# A nanobody against the strands and loop of a peptidase C-terminal domain

The surface this nanobody covers is a patch of β-strands, with hydrophobic side chains beside lysines, and an adjoining polar loop. It belongs to a peptidase C-terminal archaeal/bacterial domain-containing protein from a Verrucomicrobiota bacterium. Nothing here rests on experiment: every structure and outcome is a prediction.

Target sequence: MREDYWGGDLGSGEKKAVRQQLFKGNEYWFWLGTEVDKAKVSVHVYDSDGKLAEEPDSWEKGHFAAAHVIPKATGSYFIIVSVEQSPEERTHWALVYGFR

Starting nanobody: QVQLQESGGGLEQPGGSLRLSCATSGVSLGIFSMGWYRQAPGKQRELVATFVLRRNADYADFVEGRFTISRDNAKNTVYLQMNGLRPEDTAVYYCHAELINEVNGIIKSYWGQGTQVTVSS

Backbone model:
């Protein structure tokens, strides 16, 4: 399984858009995490028209979250990474994706 | 410097109409979303209507077809047409935008000052 990743830091309530080309016929997972145990993060995926593209088994659990995407169309998607709450002023995060 | 300024609020009778406007200025970032929220006294702020990217508007269920969000890109302005007003629509209405920095992808949230809508029985 090929993996690509992104990293950065965000303050509480901040978000970052990661743009990624996704292909119809593939199945994608995006996993978001932080080492800050008390942080709350979220990841959401939108298609190029702004429609939420994630499957219902996507989940958020404290300092980890995951989005499951089975694209209805090939195109550019926005993966929105958020630090919802954190005890840290800046929270370092990592986003990894895989597909099959 | 990004600024959002609402106007068009006021006092109206049940069944009446109001049109809210949100003028934007200082926008050098890509717009991810724009829309309207409202907050009644003692209640949490709640979404009314929003655009995300190029998608047609999404509305909260309580709107029930009575409100329409629209935009005029030439004037950098977003509107909320409010018809069939009810006393429970009484609230401060806030314009909200999320803007993407095209260099680093960071999204920042911006709020207007709010405009009061009052619907008297």
């Amino acid at each position: 399984m090929r993996e690509d990743y992104w990293g950065g830091d965000l303050g509480s309530g901040e978000k970052k858009a990661v743009r990624q080309q996704l292909f119809k016929g593939n199945e994608y997972w995006f996993w978001l995490g932080t080492e800050v145990d008390k942080a709350k993060v979220s990841v959401h995926v939108y298609d190029s028209d702004g429609k939420l593209a994630e499957e219902p088994d996507s989940w958020e659990k404290g300092h980890f979250a995951a989005a499951h995407v089975i694209p209805k169309a090939t195109g550019s998607y926005f993966i929105i990474v958020s630090v919802e709450q954190s005890p840290e002023e800046r929270t370092h995060w990592a986003l990894v994706y895989g597909f099959r | 410097q990004v600024q959002l300024q609402e106007s068009g609020g006021g006092l109206e009778q049940p069944g009446g109409s109001l049109r809210l406007s949100c003028a934007t200025s200082g926008v050098s970032l890509g717009i991810f979303s724009m829309g309207w929220y409202r907050q009644a006294p003692g209640k949490q702020r709640e979404l009314v209507a929003t655009f995300v990217l190029r998608r047609n508007a999404d509305y909260a269920d309580f709107v029930e077809g009575r409100f329409t969000i629209s935009r005029d890109n030439a004037k950098n302005t977003v509107y909320l047409q409010m018809n069939g007003l009810r006393p429970e629509d009484t609230a401060v209405y806030y314009c909200h935008a999320e803007l993407i920095n095209e260099v680093n992808g960071i999204i920042k949230s911006y709020w207007g000052q709010g405009t009061q809508v009052t619907v008297s029985s």

Numbering is sequential along each chain, with no antibody scheme. On the target, Y46, F78, I80 and A17 form the hydrophobic patch, K15 and K16 lie alongside, and the loop runs from S48 to K51. The nanobody sets CDR1 on the patch, CDR2 across patch and loop, and CDR3 along the K15 to A17 strand. Each trial makes replacements in the template, the best design so far.

## Trial 1: E102P

Binder E102, in CDR3, has no lasting contact with the target. With proline there, the design is a much poorer predicted binder and cannot be placed reliably on the target. Lost contacts don't explain this; proline may restrict a backbone that has to bend for the rest of CDR3 to fit.

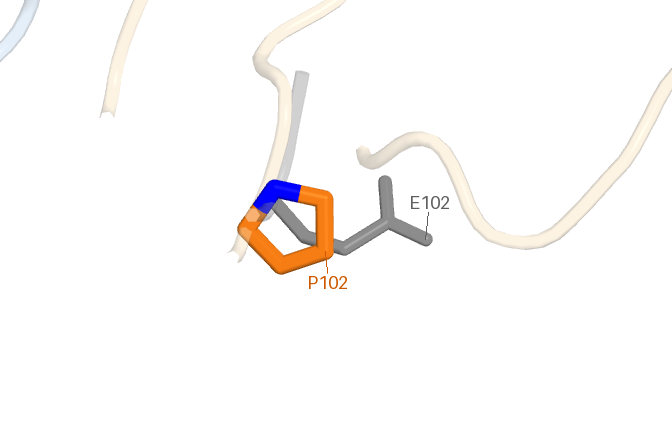
E102P, with the old side chain gray and the new one orange; target residues, blue in close-ups, are too distant to appear here. The close-ups each come from a single predicted structure, whose polar contacts are dashed; some don't hold up in repeat predictions, and the text doesn't count them.

## Trial 2: I107E

I107 of CDR3 forms a main-chain hydrogen bond with target K15 and rests against K15, A17 and I80. Glutamate gives a far poorer predicted binder, with no dependable pose. An acid might look suited to the nearby lysines, but it probably puts charge where the target offers mostly hydrocarbon.

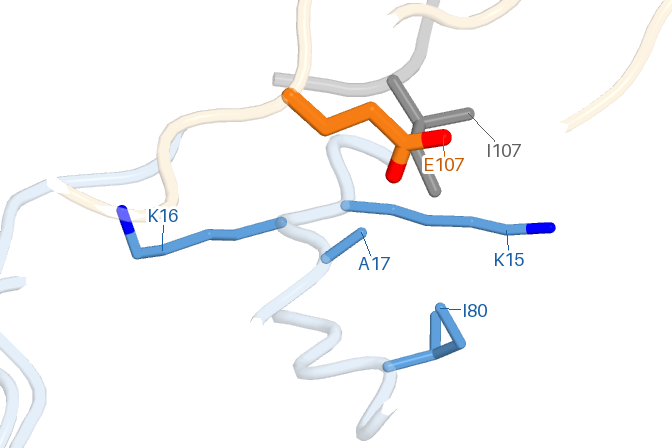
I107E beside target K15, K16, A17 and I80.

## Trial 3: R55H

In CDR2, R55 pairs its backbone with that of target D49 and lies against G50. The histidine variant is a better predicted binder and becomes the template. H55 keeps those contacts and also touches target K51, so the compact ring may sit more comfortably along this loop than the long arginine.

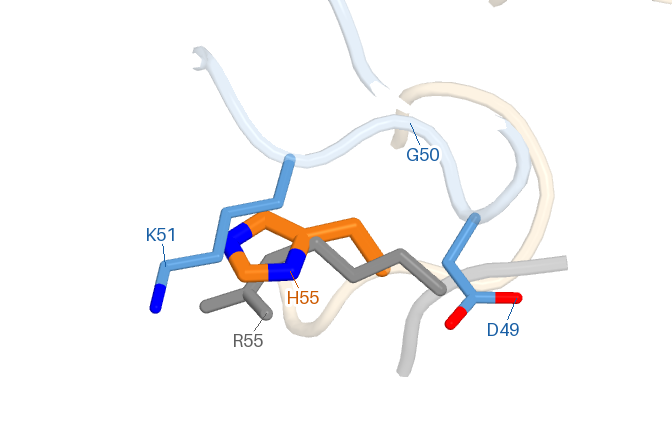
R55H with target D49, G50 and K51.

## Trial 4: E98Y+I107Y

Both CDR3 residues engage target K15: E98 through a salt bridge and packing, I107 through its backbone and a side chain that also meets A17 and I80. The pair of tyrosines makes a much poorer predicted binder, whose placement is uncertain. Losing the charge pair or crowding the strand could each be responsible.

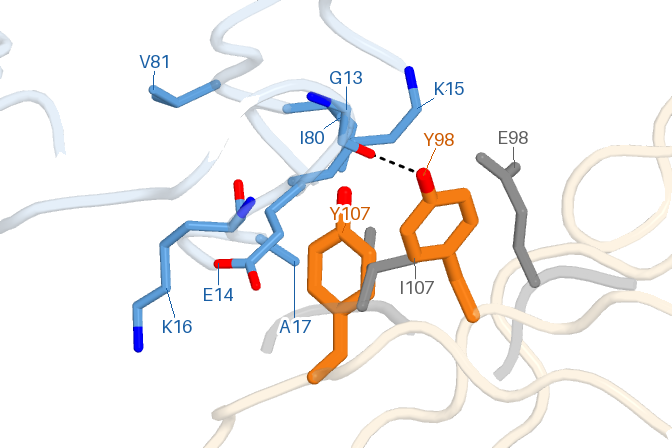
E98Y+I107Y among target residues including K15, K16, A17 and I80.

## Trial 5: G105E

G105 in CDR3 hydrogen-bonds, main chain to main chain, with target A17. This replacement yields a far poorer predicted binder, and no trustworthy complex emerges. I suspect that the close approach to the strand leaves little room for a side chain, or needs backbone angles that favor glycine.

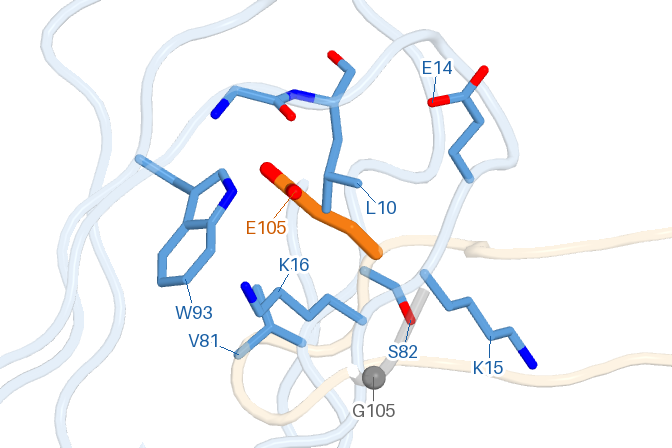
G105E laid onto the template's pose, near target residues including L10, E14, K15 and K16.

## Trial 6: F32M

The ring of F32, in CDR1, sits against target Y46, F78 and I80 in the template. The methionine design is a much poorer predicted binder, without a settled position on the target. Methionine is hydrophobic too, so the patch seems to need more, perhaps a broad, rigid face.

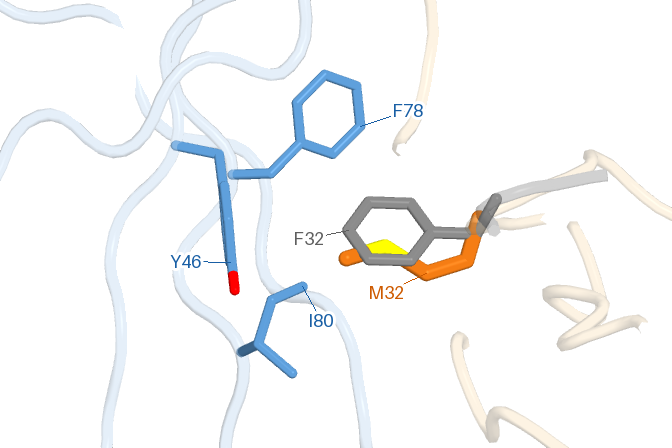
F32M facing target Y46, F78 and I80.

## Trial 7: L53S+N104S

L53 of CDR2 touches target D49, G50 and F78, while N104 of CDR3 has a backbone hydrogen bond to K16. Serine at both leaves a far poorer predicted binder that docks in no convincing way. Removing leucine's cover over F78 is a plausible cause, although neither replacement is tested alone.

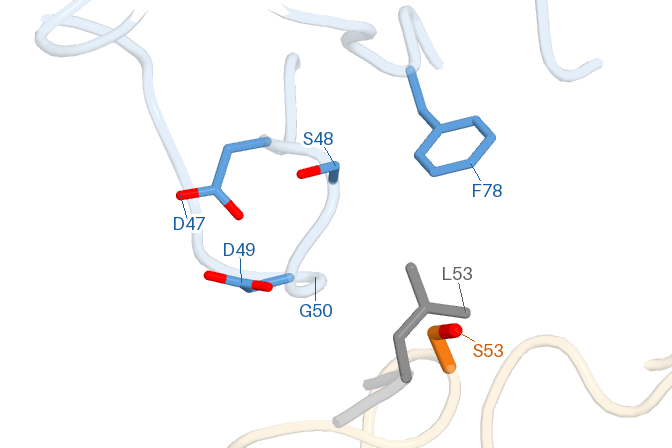
L53S with target D47 through G50 and F78.

## Trial 8: F32L

Leucine now replaces the CDR1 phenylalanine that contacts target Y46, F78 and I80. The result is a much poorer predicted binder, with no pose firm enough to read. Taken with methionine, this suggests that an aliphatic chain, straight or branched, is a poor stand-in for the aromatic ring.

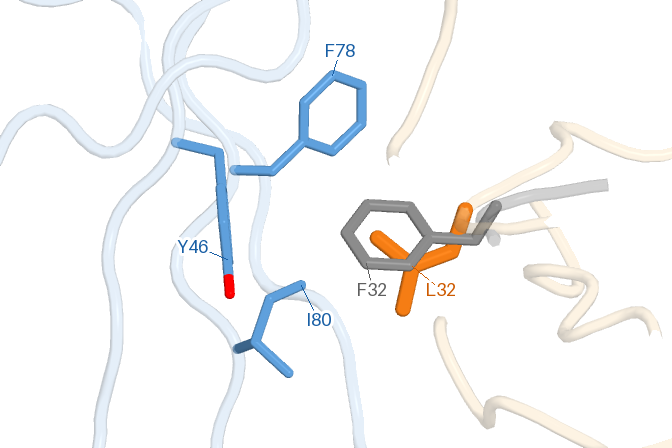
F32L facing target Y46, F78 and I80.

## Trial 9: E98Y+I106T

In CDR3, E98 holds the salt bridge to target K15 and I106 leans on K16. Changing both produces a far poorer predicted binder, and its interface cannot be modelled with confidence. Tyrosine removes the charge and threonine offers less hydrocarbon to the lysine, so either may matter.

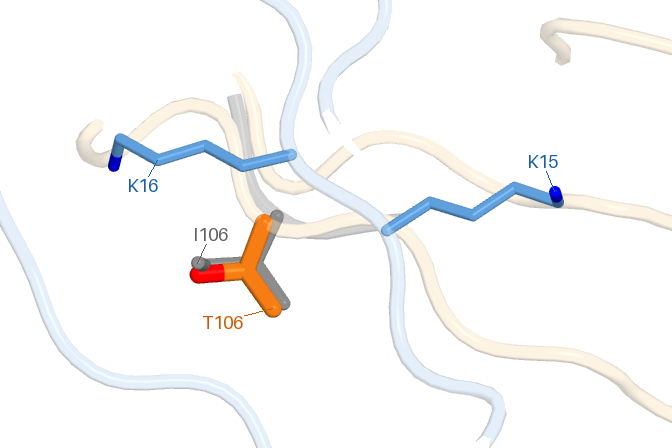
I106T next to target K15 and K16.

## Trial 10: R54L+H55K

R54 of CDR2 forms a salt bridge with target D49 and hydrogen bonds to the S48 and D49 backbones. Its neighbor H55 bonds to the D49 backbone and touches G50 and K51. Together the replacements give a better predicted binder, which takes over as the template.

L54 makes no persistent contact, but K55 hydrogen-bonds to the target's S48 backbone and lies against D49. Binder L53 shifts from D49 to S48, and binder N56 now touches G50 and bonds to its backbone. CDR2 appears to reseat itself on the loop, with lysine keeping a positive charge near D49. Neither replacement can be credited separately.

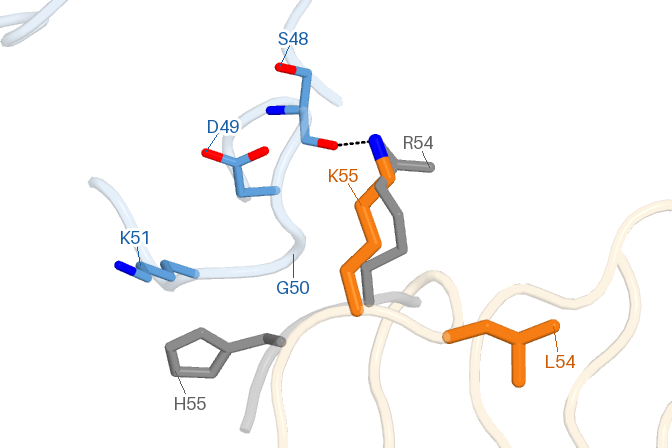
R54L+H55K along target S48, D49, G50 and K51.

## Trial 11: F32Y+L53M

In this template, binder F32 meets target Y46 and I80, and binder L53 meets S48, G50 and F78. The variant is a poorer predicted binder and is set aside.

Y32 keeps the ring's contacts, reaches K15 and hydrogen-bonds to Y46, while M53 trades S48 for Y46. Elsewhere, binder K55 loses its bond to S48, and binder V52 and N56 no longer pack against G50. The looser fit on the loop may outweigh the new hydrogen bond, though which replacement causes it is unclear.

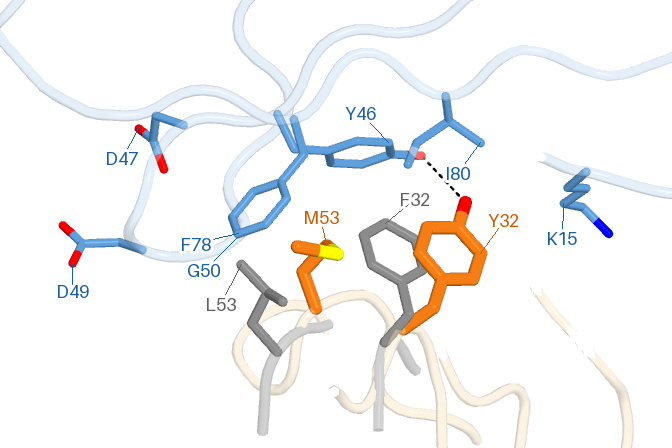
F32Y+L53M with target residues including K15, Y46, G50, F78 and I80.

## Trial 12: V52Q+K55H

V52 in CDR2 nestles against target Y46 and G50; K55 bonds to the S48 backbone and touches D49. This combination is a much poorer predicted binder, lacking a reliable pose. Polar glutamine may be ill suited to the Y46 ring. Histidine is favorable beside R54 in trial 3, but need not be beside L54, so it may share the blame.

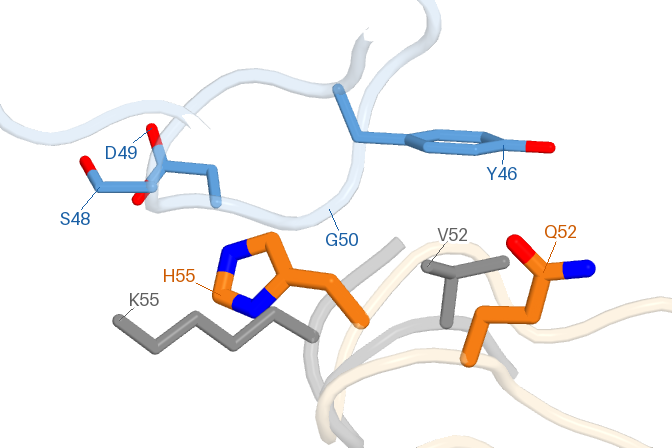
V52Q+K55H with target Y46, S48, D49 and G50.

## Trial 13: E98K+G105L

These CDR3 replacements affect the salt bridge from E98 to target K15 and the glycine whose backbone pairs with A17. A far poorer predicted binder results, with its orientation unresolved. Lysine would face a like charge, and leucine would add bulk close to the strand; the trial cannot separate the two.

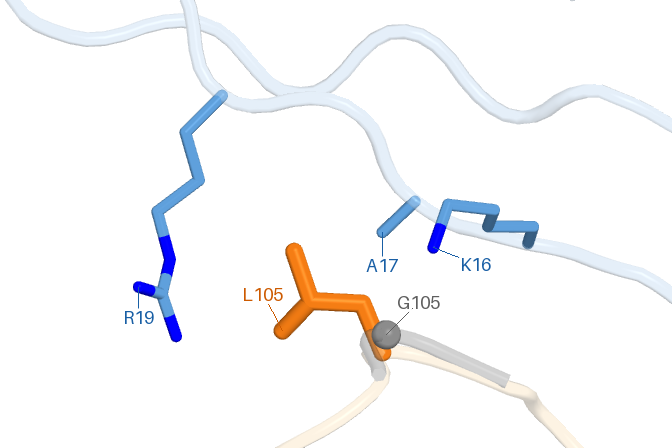
G105L near target K16, A17 and R19.

## Trial 14: G105E

Glutamate again replaces the glycine bonded to target A17, now in the template carrying L54 and K55. Here too the design is a much poorer predicted binder with no credible placement. The preference for glycine thus seems local to CDR3, holding with either version of CDR2.

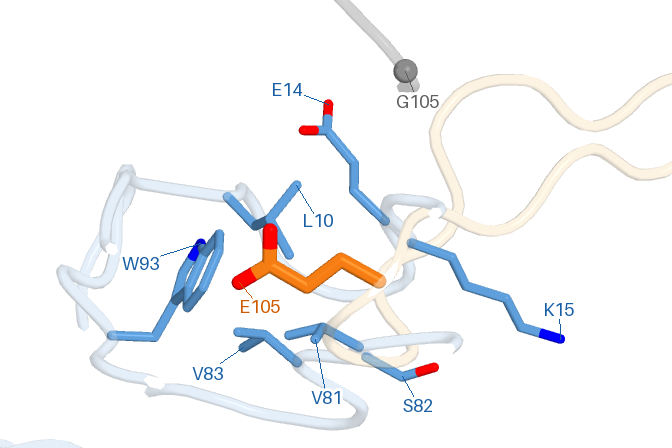
G105E laid onto the template's pose, near target residues including L10, E14, K15 and W93.

## Trial 15: M34I+V52I

M34 in CDR1 makes no sustained contact with the target, whereas V52 in CDR2 touches Y46 and G50. With isoleucine at both, the design is a better predicted binder and is carried forward as the template. I52 has the same partners as valine, and I34 still has none, so the contacts don't explain the gain. The larger I52 might fit Y46 more snugly, or I34 might support CDR1 from within.

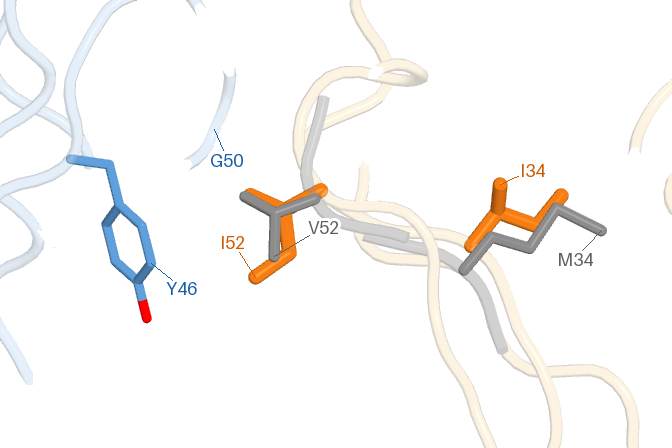
M34I+V52I with target Y46 and G50.

## Trial 16: I100M+G105E

I100 of CDR3 lies against target A17 and F78, and G105 pairs with the A17 backbone. Replacing both makes for a far poorer predicted binder, whose contacts cannot be assigned. G105E alone has that effect in earlier templates, so we learn little about methionine at 100.

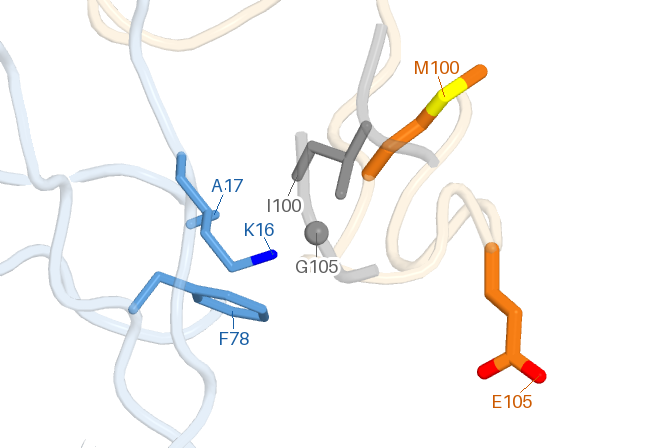
I100M+G105E with target K16, A17 and F78.

## Trial 17: G105E+K108R

The replacement of G105, backbone partner of target A17, comes here with arginine for K108, a CDR3 residue without a stable target contact. The design is a much poorer predicted binder and finds no well-defined pose. Loss of the glycine is the likely cause, and the conservative change at 108 does not rescue it.

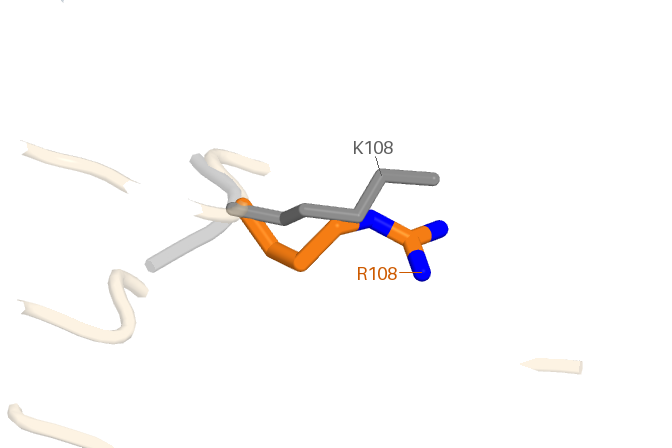
K108R laid onto the template's pose, with no target residue near enough to draw.

## The design with M34I+V52I+R54L+R55K

The best design overall is the template from trial 15, a far better predicted binder than the starting nanobody. Position 55 reaches lysine by way of histidine, and CDR3 keeps its original sequence.

Final nanobody: QVQLQESGGGLEQPGGSLRLSCATSGVSLGIFSIGWYRQAPGKQRELVATFILLKNADYADFVEGRFTISRDNAKNTVYLQMNGLRPEDTAVYYCHAELINEVNGIIKSYWGQGTQVTVSS

Its interface is modelled with confidence. In this model binder K55 forms a salt bridge with target D49, the role R54 has at the start, and binder N56 touches both G50 and K51.

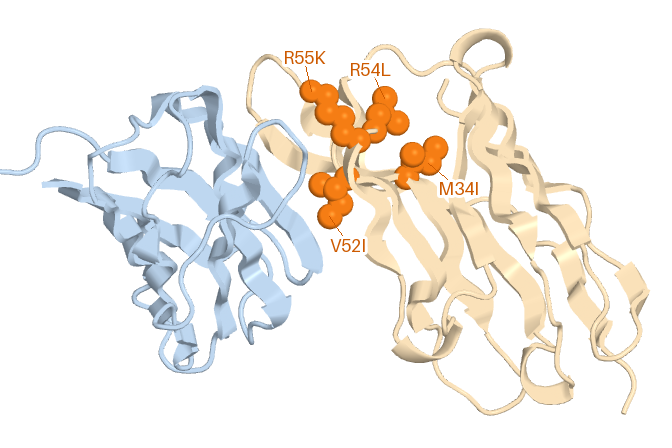
The whole final complex, target pale blue and binder pale orange, with side chains that differ from the start as orange spheres.

## What this target wants from a binder

Over the hydrophobic patch, the predictions favor phenylalanine at binder position 32, against target Y46 and I80, with methionine and leucine both to be avoided. Branched hydrophobic side chains complete the cover: I52 on Y46, L53 on F78, and I100 on A17 and F78. Those positions change only in combinations, so their preferences are less certain.

Along the target's strand, the predictions favor glycine at 105 and a hydrophobic residue such as isoleucine at 107, with backbones bonded to A17 and K15. Glutamate at either is disfavored, as is proline at 102. An acid at 98 opposite K15 and isoleucine at 106 against K16 look worth keeping, though neither is tested singly.

At the target's loop, the predictions favor lysine at 55 alongside leucine at 54, with K55 facing D49, and K55 and N56 bonding to the S48 and G50 backbones. Every predicted gain includes a replacement in CDR2, which makes it the most promising place to vary while the aromatic contact and strand pairing stay intact.